User: The target is the circadian clock protein KaiB.

Target sequence: MKQQDLNSEKKPKEKQKKSDKDKWILRLYVAGQTPKAVTAFDNLTKICEDQLKGKYAIEVIDLMKNPQLGAADQIFALPTLVRKLPVPVRKIIGDLSNTERVLIGLDLRPAE

Starting antibody Fv: VH: EVQLQQSGPVLVKPGASVKISCKASGYTSTDDFMHWVRQSNGKSLEWIGRIDVENGKPSYKHNFKDKASLTVDKSSSTAYMELHSLTSEDSAVYYCARGAFEYWGQGTTLTVSS VL: QAVVTQESALTTSPGETVTLTCRSSTGAVGNHHFVNWVQEKPDHLFTGLIAGTSNRLPGVPARFSGSLIGDKAALTITGAQTEDEAIYFCALLYGGVWVFGGGTKLTVL

Predicted complex (target, then binder):
């Protein structure tokens, strides 16, 4: 690594230049508007606002009418959260009510 | 068929508490929410909170957190909302609604009058 | 606080197609808002129509459909009937809290 560096044609102005990080892409697969689905989305939103504010997008995909929409991510249980970006892909099943487990599963906190 | 039967109208003085019941019948599943909603004077609906009817865990809109207490008795298929420290601003028709708001009770009129 | 906005009133005729809309003050409406549509008929008779944007609830006539159109949620009645005269509310989920729109009075002449 190099890196890089640091003096491209786009000169950073103050010390507040934020690096161009890839936005986190998260998909939440649900089967209609069940308690688990609503709970999972609420919990995910809280975690993302606390940890990833301004740096994420959540897509809710409802499989009730179109179960084939989950085939690419191999969804076998619902609700299921899939982090598409950053790689590697991560999956977390359930209503995401255990915040610590979700943070670890998304690589936002060390497993130890 | 699913039916939600609420307790009858209530007239109370300011400062009182009241407990409204919502008895459910005709259900095939308990994996669901029971919501509570009020409608004041023909205005829009205001969501108060919900309770998971299986595990009894309630959740409230912030401004109702100290106003309402939600419980459920699974053995009688009855959900309850207790309203505390009532004022005239709490006068409304109160509804229970289940699931994805597909089934609603008939409403309970609450009048808080000095 | 999020504000959900609906047309206050719409008029249609039997057999016509009418679309009611539901807008969020926070931006575009999406599947994550778990949009619900509810019908209120006279004497406080409430019935759910649509949940999760487009999922028609049991017993709801096929002429009712839900969708996202542009930045809004929409309830479309294809071939309106006189019995569809009612007030229609949408509800959106915001961080664990449901917010109802002000309702649209639909008149079918």
């Amino acid at each position: 690594m190099k890196q890089q560096d640091l003096n491209s044609e786009k000169k950073p102005k103050e010390k507040q230049k934020k690096s161009d990080k890839d936005k986190w892409i998260l998909r939440l697969y649900v089967a209609g508007q069940t308690p688990k689905a609503v709970t999972a989305f609420d919990n995910l939103t809280k975690i993302c606002e606390d940890q990833l504010k301004g740096k994420y997008a959540i897509e809710v995909i409802d499989l009730m009418k179109n179960p084939q929409l989950g085939a690419a991510d191999q969804i076998f249980a619902l609700p299921t959260l899939v982090r598409k970006l950053p790689v590697p892909v991560r999956k977390i099943i359930g209503d995401l009510s255990n915040t610590e487990r979700v943070l670890i599963g998304l690589d936002l906190r060390p497993a130890e | 068929e699913v039916q939600l039967q609420q307790s009858g109208p209530v007239l109370v003085k300011p400062g009182a508490s009241v407990k409204i019941s919502c008895k459910a019948s005709g259900y095939t599943s308990t994996d669901d929410f029971m919501h509570w909603v009020r409608q004041s004077n023909g205005k829009s609906l205001e969501w108060i909170g919900r309770i998971d009817v299986e595990n009894g865990k309630p959740s409230y809109k912030h401004n109702f957190k100290d106003k309402a207490s939600l419980t459920v008795d699974k053995s009688s298929s009855t959900a309850y909302m207790e309203l505390h420290s009532l004022t005239s601003e709490d006068s409304a028709v109160y509804y229970c609604a289940r699931g994805a708001f597909e089934y609603w009770g008939q409403g309970t009129t609450l009048t808080v009058s000095s | 606080q999020a504000v959900v906005t609906q047309e206050s009133a719409l008029t249609t005729s039997p057999g016509e197609t009418v679309t009611l809309t539901c807008r969020s003050s926070t931006g575009a409406v999406g599947n994550h808002h778990f949009v619900n549509w509810v019908q209120e008929k006279p004497d406080h008779l409430f019935t759910g129509l649509i949940a999760g944007t487009s999922n028609r609830l049991p017993g709801v006539p096929a002429r009712f459909s839900g969708s996202l159109i542009g930045d809004k949620a929409a309830l479309t009645i294809t071939g309106a009937q006189t019995e569809d005269e009612a007030i229609y509310f949408c509800a959106l989920l915001y961080g664990g809290v449901w917010v109802f729109g002000g309702g649209t009075k639909l008149t079918v002449l």

Every structure and outcome here is computed, with no binding measured.

What does H:R50S in CDR-H2 do? I number each chain sequentially, marking heavy and light as H: and L: and leaving target residues unprefixed.

Model: It is predicted to be very harmful. H:R50 forms a salt bridge with D42 on a target helix. Serine is short and uncharged, which may explain why this variant finds no reliable binding position.

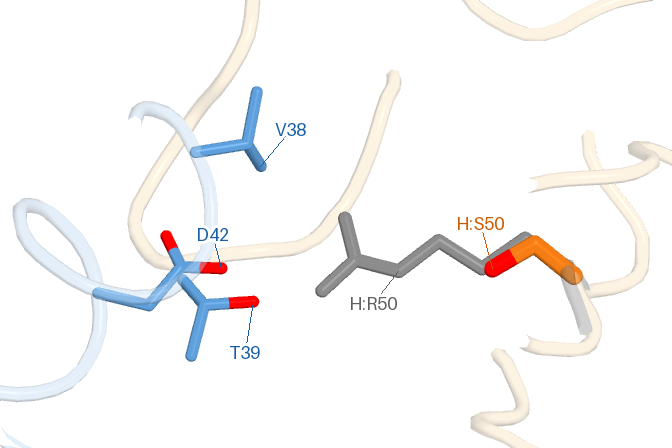
H:R50S near V38, T39 and D42, overlaid on the baseline pose, with the old side chain gray, the new orange and target residues blue. Each close-up shows one of several predicted models, with close polar atoms joined by dashes; the description keeps to bonds found in a majority of the models.

User: What about L:N55P in CDR-L2?

Model: That brings a large predicted loss. L:N55 hydrogen-bonds to D62 and rests against M64. Proline cannot donate that bond and restricts the backbone, and either could account for the uncertain docking.

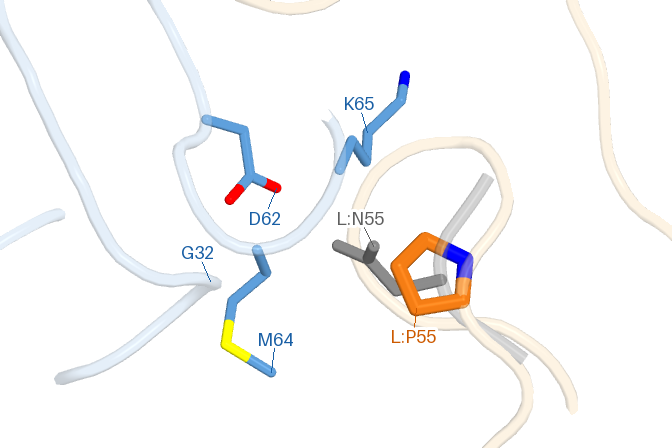
L:N55P with G32, D62, M64 and K65.

User: And H:F33N, L:N55R and L:G95M together?

Model: The variant is a far poorer predicted binder, with no dependable pose. The swaps replace the CDR-H1 ring against P35, the asparagine bonded to D62, and a CDR-L3 glycine that grazes D42. Their effects cannot be separated.

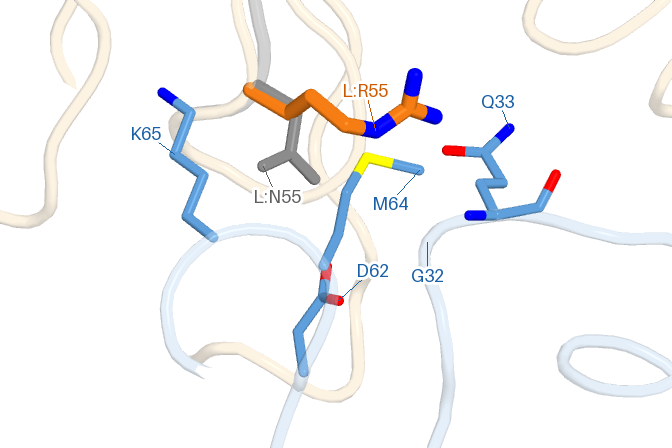
L:N55R overlaid on the baseline pose, near G32, Q33, D62, M64 and K65.

User: How does H:F101Y in CDR-H3 fare?

Model: It is predicted to be neutral, and the baseline stays. Neither ring touches the target consistently. Elsewhere, H:D31 reaches T34 and H:D52 reaches P35, while L:N55 leaves M64 and a backbone hydrogen bond to Q33 passes from L:G52 to L:F34, without net benefit.

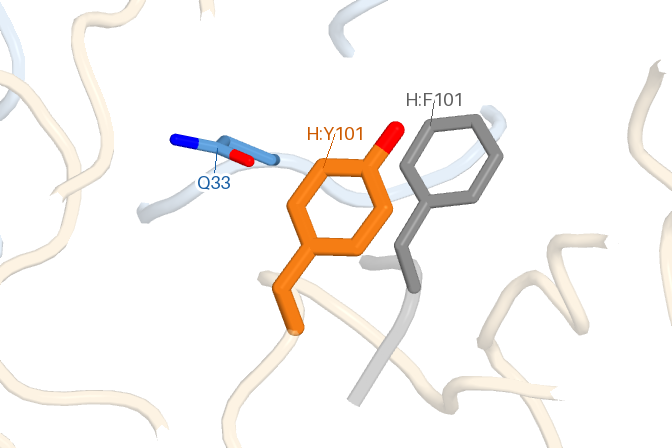
H:F101Y with Q33.

User: What happens with H:R50M?

Model: This swap is predicted to be strongly deleterious, again leaving the pose unsettled. Methionine keeps much of arginine's length but cannot pair with D42. Together with the serine result, this suggests that the charged tip matters.

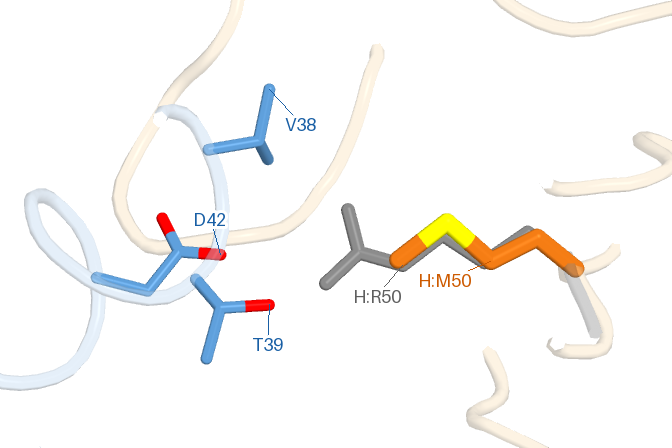
H:R50M overlaid on the baseline pose, near V38, T39 and D42.

User: How about combining H:F33Y, L:F34W and L:L93I?

Model: The predicted loss is large, and no convincing complex forms. In the baseline, H:F33 meets P35, L:F34 in CDR-L1 lies against Q33, A37 and F41, and L:L93 in CDR-L3 touches V38. Larger rings or altered branching may fit these surfaces poorly, but no single swap can be blamed.

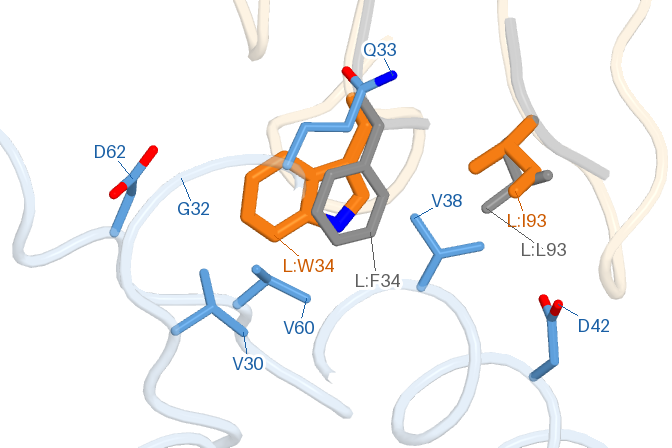
L:F34W and L:L93I overlaid on the baseline pose, near V30, G32, Q33, V38, D42, V60 and D62.

User: What does L:Y94H in CDR-L3 do?

Model: It is predicted to be helpful and becomes the baseline. Neither tyrosine nor the smaller histidine holds a steady contact with the target, so the contacts do not explain the gain.

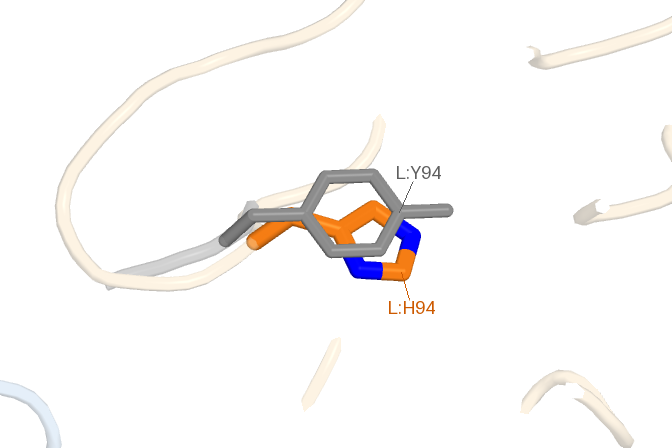
L:Y94H, with no target residue close enough to draw.

User: And L:G95V next door?

Model: This variant is a poorer predicted binder and is not kept. Neither residue engages the target consistently. L:F34 gains a backbone hydrogen bond to Q33 and L:N55 reaches K65, but L:F34 leaves A37 and V38, and framework residue L:A51 leaves Q33. Valine may restrict the loop while offering no contact in this pose.

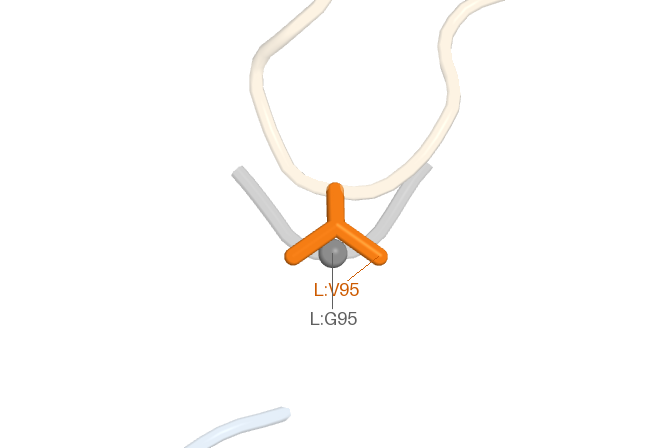
L:G95V, with no target residue within drawing range.

User: What about L:H32K in CDR-L1?

Model: The swap gives a predicted gain and joins L:Y94H in the baseline. Lysine lies against F41 and V60 just as histidine does. Its flexible hydrocarbon stem can cover nonpolar groups, but the unchanged partners leave the advantage unexplained.

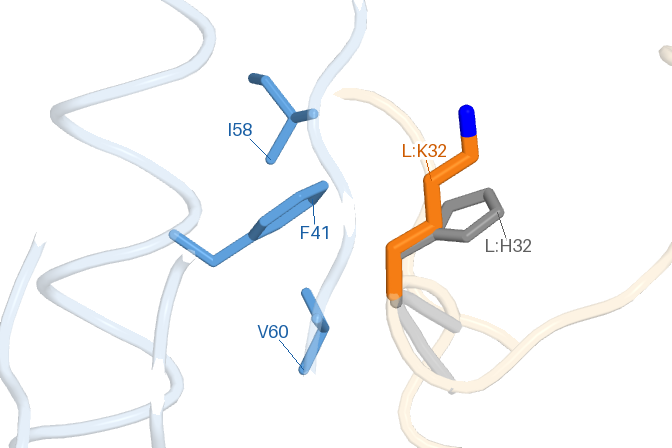
L:H32K with F41, I58 and V60.

User: How do H:F33L, L:N36L and L:S54Q fare together?

Model: They are predicted to be very harmful, with no trustworthy pose. They alter the ring on P35, the CDR-L1 asparagine that hydrogen-bonds to Q33, and the CDR-L2 serine whose backbone bonds to K65. Leucine cannot replace asparagine's polar bond, though that is only one possible cause.

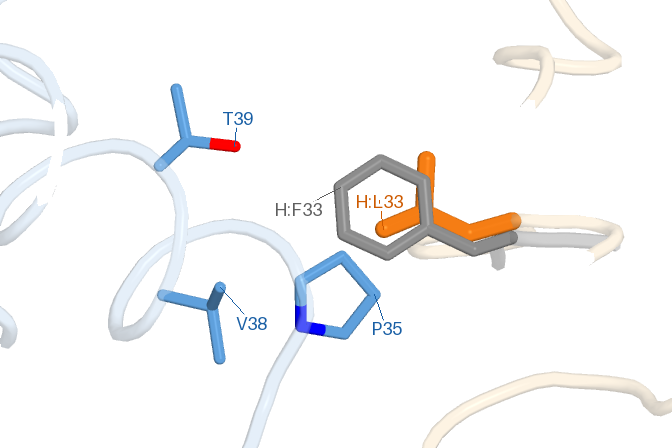
H:F33L overlaid on the baseline pose, near P35, V38 and T39.

User: What does L:F34I do alone?

Model: It makes a much poorer predicted binder. In this baseline the phenylalanine spans Q33, A37, V38 and F41. Isoleucine retains only F41, and the antibody docks differently, suggesting that the broad ring supports the existing pose.

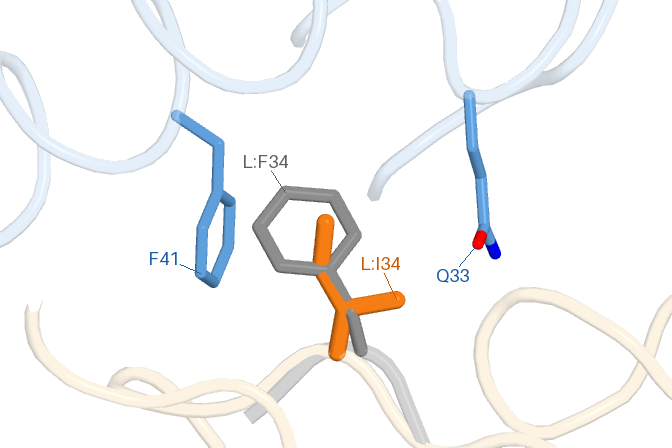
L:F34I with Q33 and F41, the old binder overlaid on the new pose.

User: And L:F34I with H:D52I and L:G52I?

Model: This combination is predicted to be beneficial, and all three swaps enter the baseline. In CDR-H2, H:I52 touches P35, where aspartate has no steady contact. In CDR-L2, L:I52 keeps glycine's backbone hydrogen bond to Q33 and adds packing against Q33, V60 and D62. L:I34 again touches only F41.

The pose shifts: H:F33 reaches T34, L:N31 moves from V60 to Y56, L:K32 leaves F41, and the H:R50 salt bridge is lost. Since L:F34I alone is a predicted loss, the added nonpolar surface may compensate for the missing ring, but neither position-52 swap is isolated.

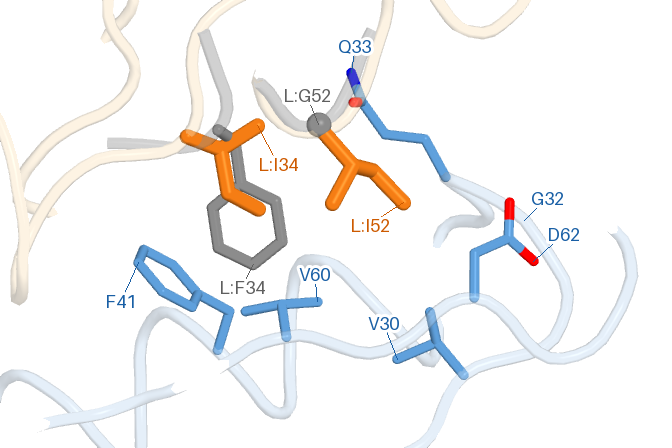
L:F34I and L:G52I with V30, G32, Q33, F41, V60 and D62, the old binder overlaid on the new pose.

User: What does L:G95V do on this baseline?

Model: Here it is a predicted gain and is carried forward. Glycine only brushes D42, whereas valine nestles against T45 and K46 and hydrogen-bonds to T45 through its backbone. The H:R50 salt bridge returns and H:F33 leaves T34. L:N31 trades Y56 for a backbone-to-backbone bond with I58, while L:K32 settles against Y56. The shifted pose probably puts the helix within valine's reach, which would explain the opposite outcome earlier.

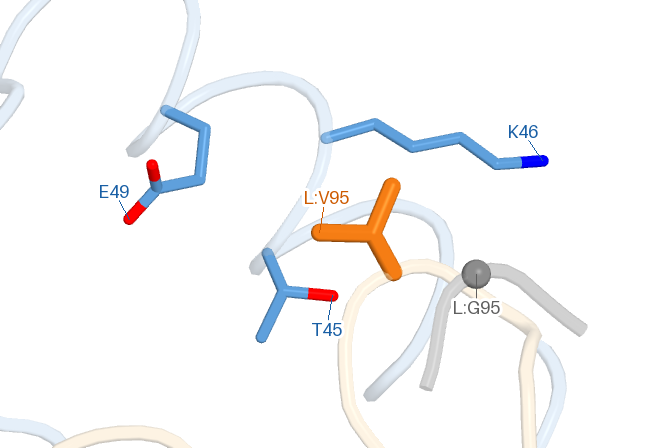
L:G95V with T45, K46 and E49.

User: How about L:H94L?

Model: It is predicted to be strongly deleterious. L:H94 now rests against E49, while leucine makes no lasting contact. L:V95 also loses its hold on T45, and H:R50 its bridge to D42. A polar ring may suit the glutamate better and help seat CDR-L3 along the helix.

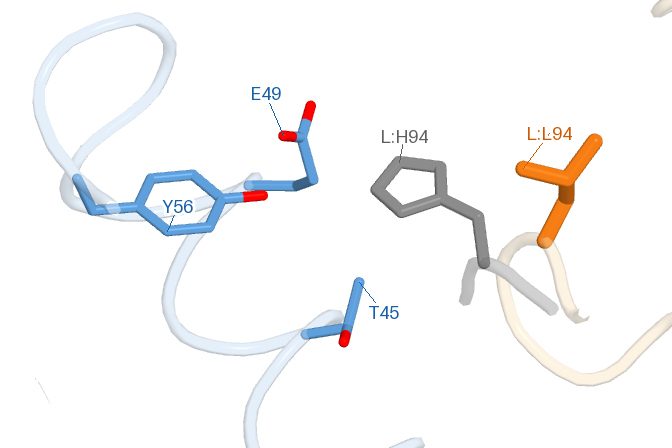
L:H94L with T45, E49 and Y56.

User: And L:I52Q?

Model: The result is a large predicted loss. Glutamine keeps the contact with D62 but loses V60 and both the packing and hydrogen bond at Q33. L:K32 gains a salt bridge to E49, yet the H:R50 bridge, the L:N31 bond to I58 and the L:L93 contact with F41 disappear. A branched nonpolar side chain seems to fit better beside V60.

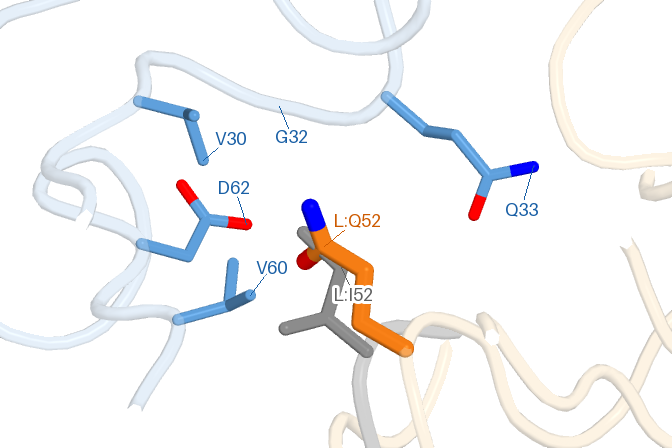
L:I52Q with V30, G32, Q33, V60 and D62.

User: What about L:K32H?

Model: Restoring histidine is predicted to be very harmful. Both residues lie against Y56, so the contacts do not reveal why, although lysine is also preferred in the earlier pose.

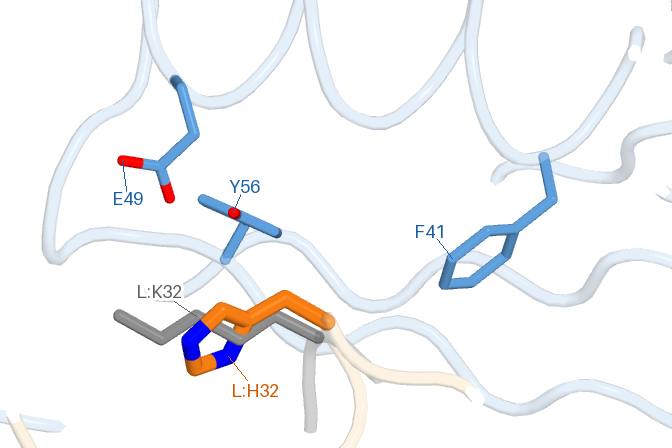
L:K32H with F41, E49 and Y56.

User: Which design is best overall?

Model: The baseline carrying H:D52I, L:H32K, L:F34I, L:G52I, L:Y94H and L:G95V is a far better predicted binder than the start, with a confidently modelled interface.

Its sequence: VH: EVQLQQSGPVLVKPGASVKISCKASGYTSTDDFMHWVRQSNGKSLEWIGRIIVENGKPSYKHNFKDKASLTVDKSSSTAYMELHSLTSEDSAVYYCARGAFEYWGQGTTLTVSS VL: QAVVTQESALTTSPGETVTLTCRSSTGAVGNKHIVNWVQEKPDHLFTGLIAITSNRLPGVPARFSGSLIGDKAALTITGAQTEDEAIYFCALLHVGVWVFGGGTKLTVL

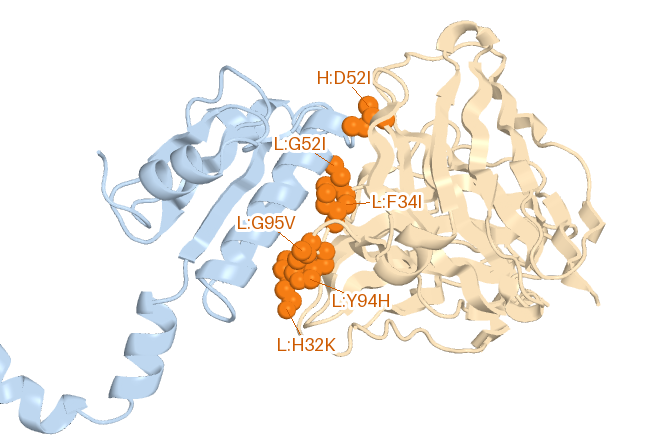
The final complex, with the target pale blue, the binder pale orange and side chains that differ from the start as orange spheres.

User: What does this target want from a binder?

Model: Along the helix, the predictions favor nonpolar side chains against P35, V38 and F41, supplied by H:F33, H:I52, L:I34 and L:L93. They also favor arginine at H:50 facing D42, histidine at L:94 beside E49, and valine at L:95 once it can reach T45 and K46.

At the Q33 loop and the strands, they favor branched, nonpolar L:I52 across Q33, V60 and D62, and lysine at L:32 by Y56. Hydrogen bonds from L:N36 to Q33, L:N55 to D62 and the L:N31 backbone to I58 complete the modelled interface.

The predictions argue against serine or methionine at H:50, proline at L:55, leucine at L:94, glutamine at L:52 and histidine at L:32. Replacing H:F33 looks risky, though it is only tried alongside other swaps. L:F34I and L:G95V are favored only in the company of both position-52 isoleucines, so neither should be transferred alone.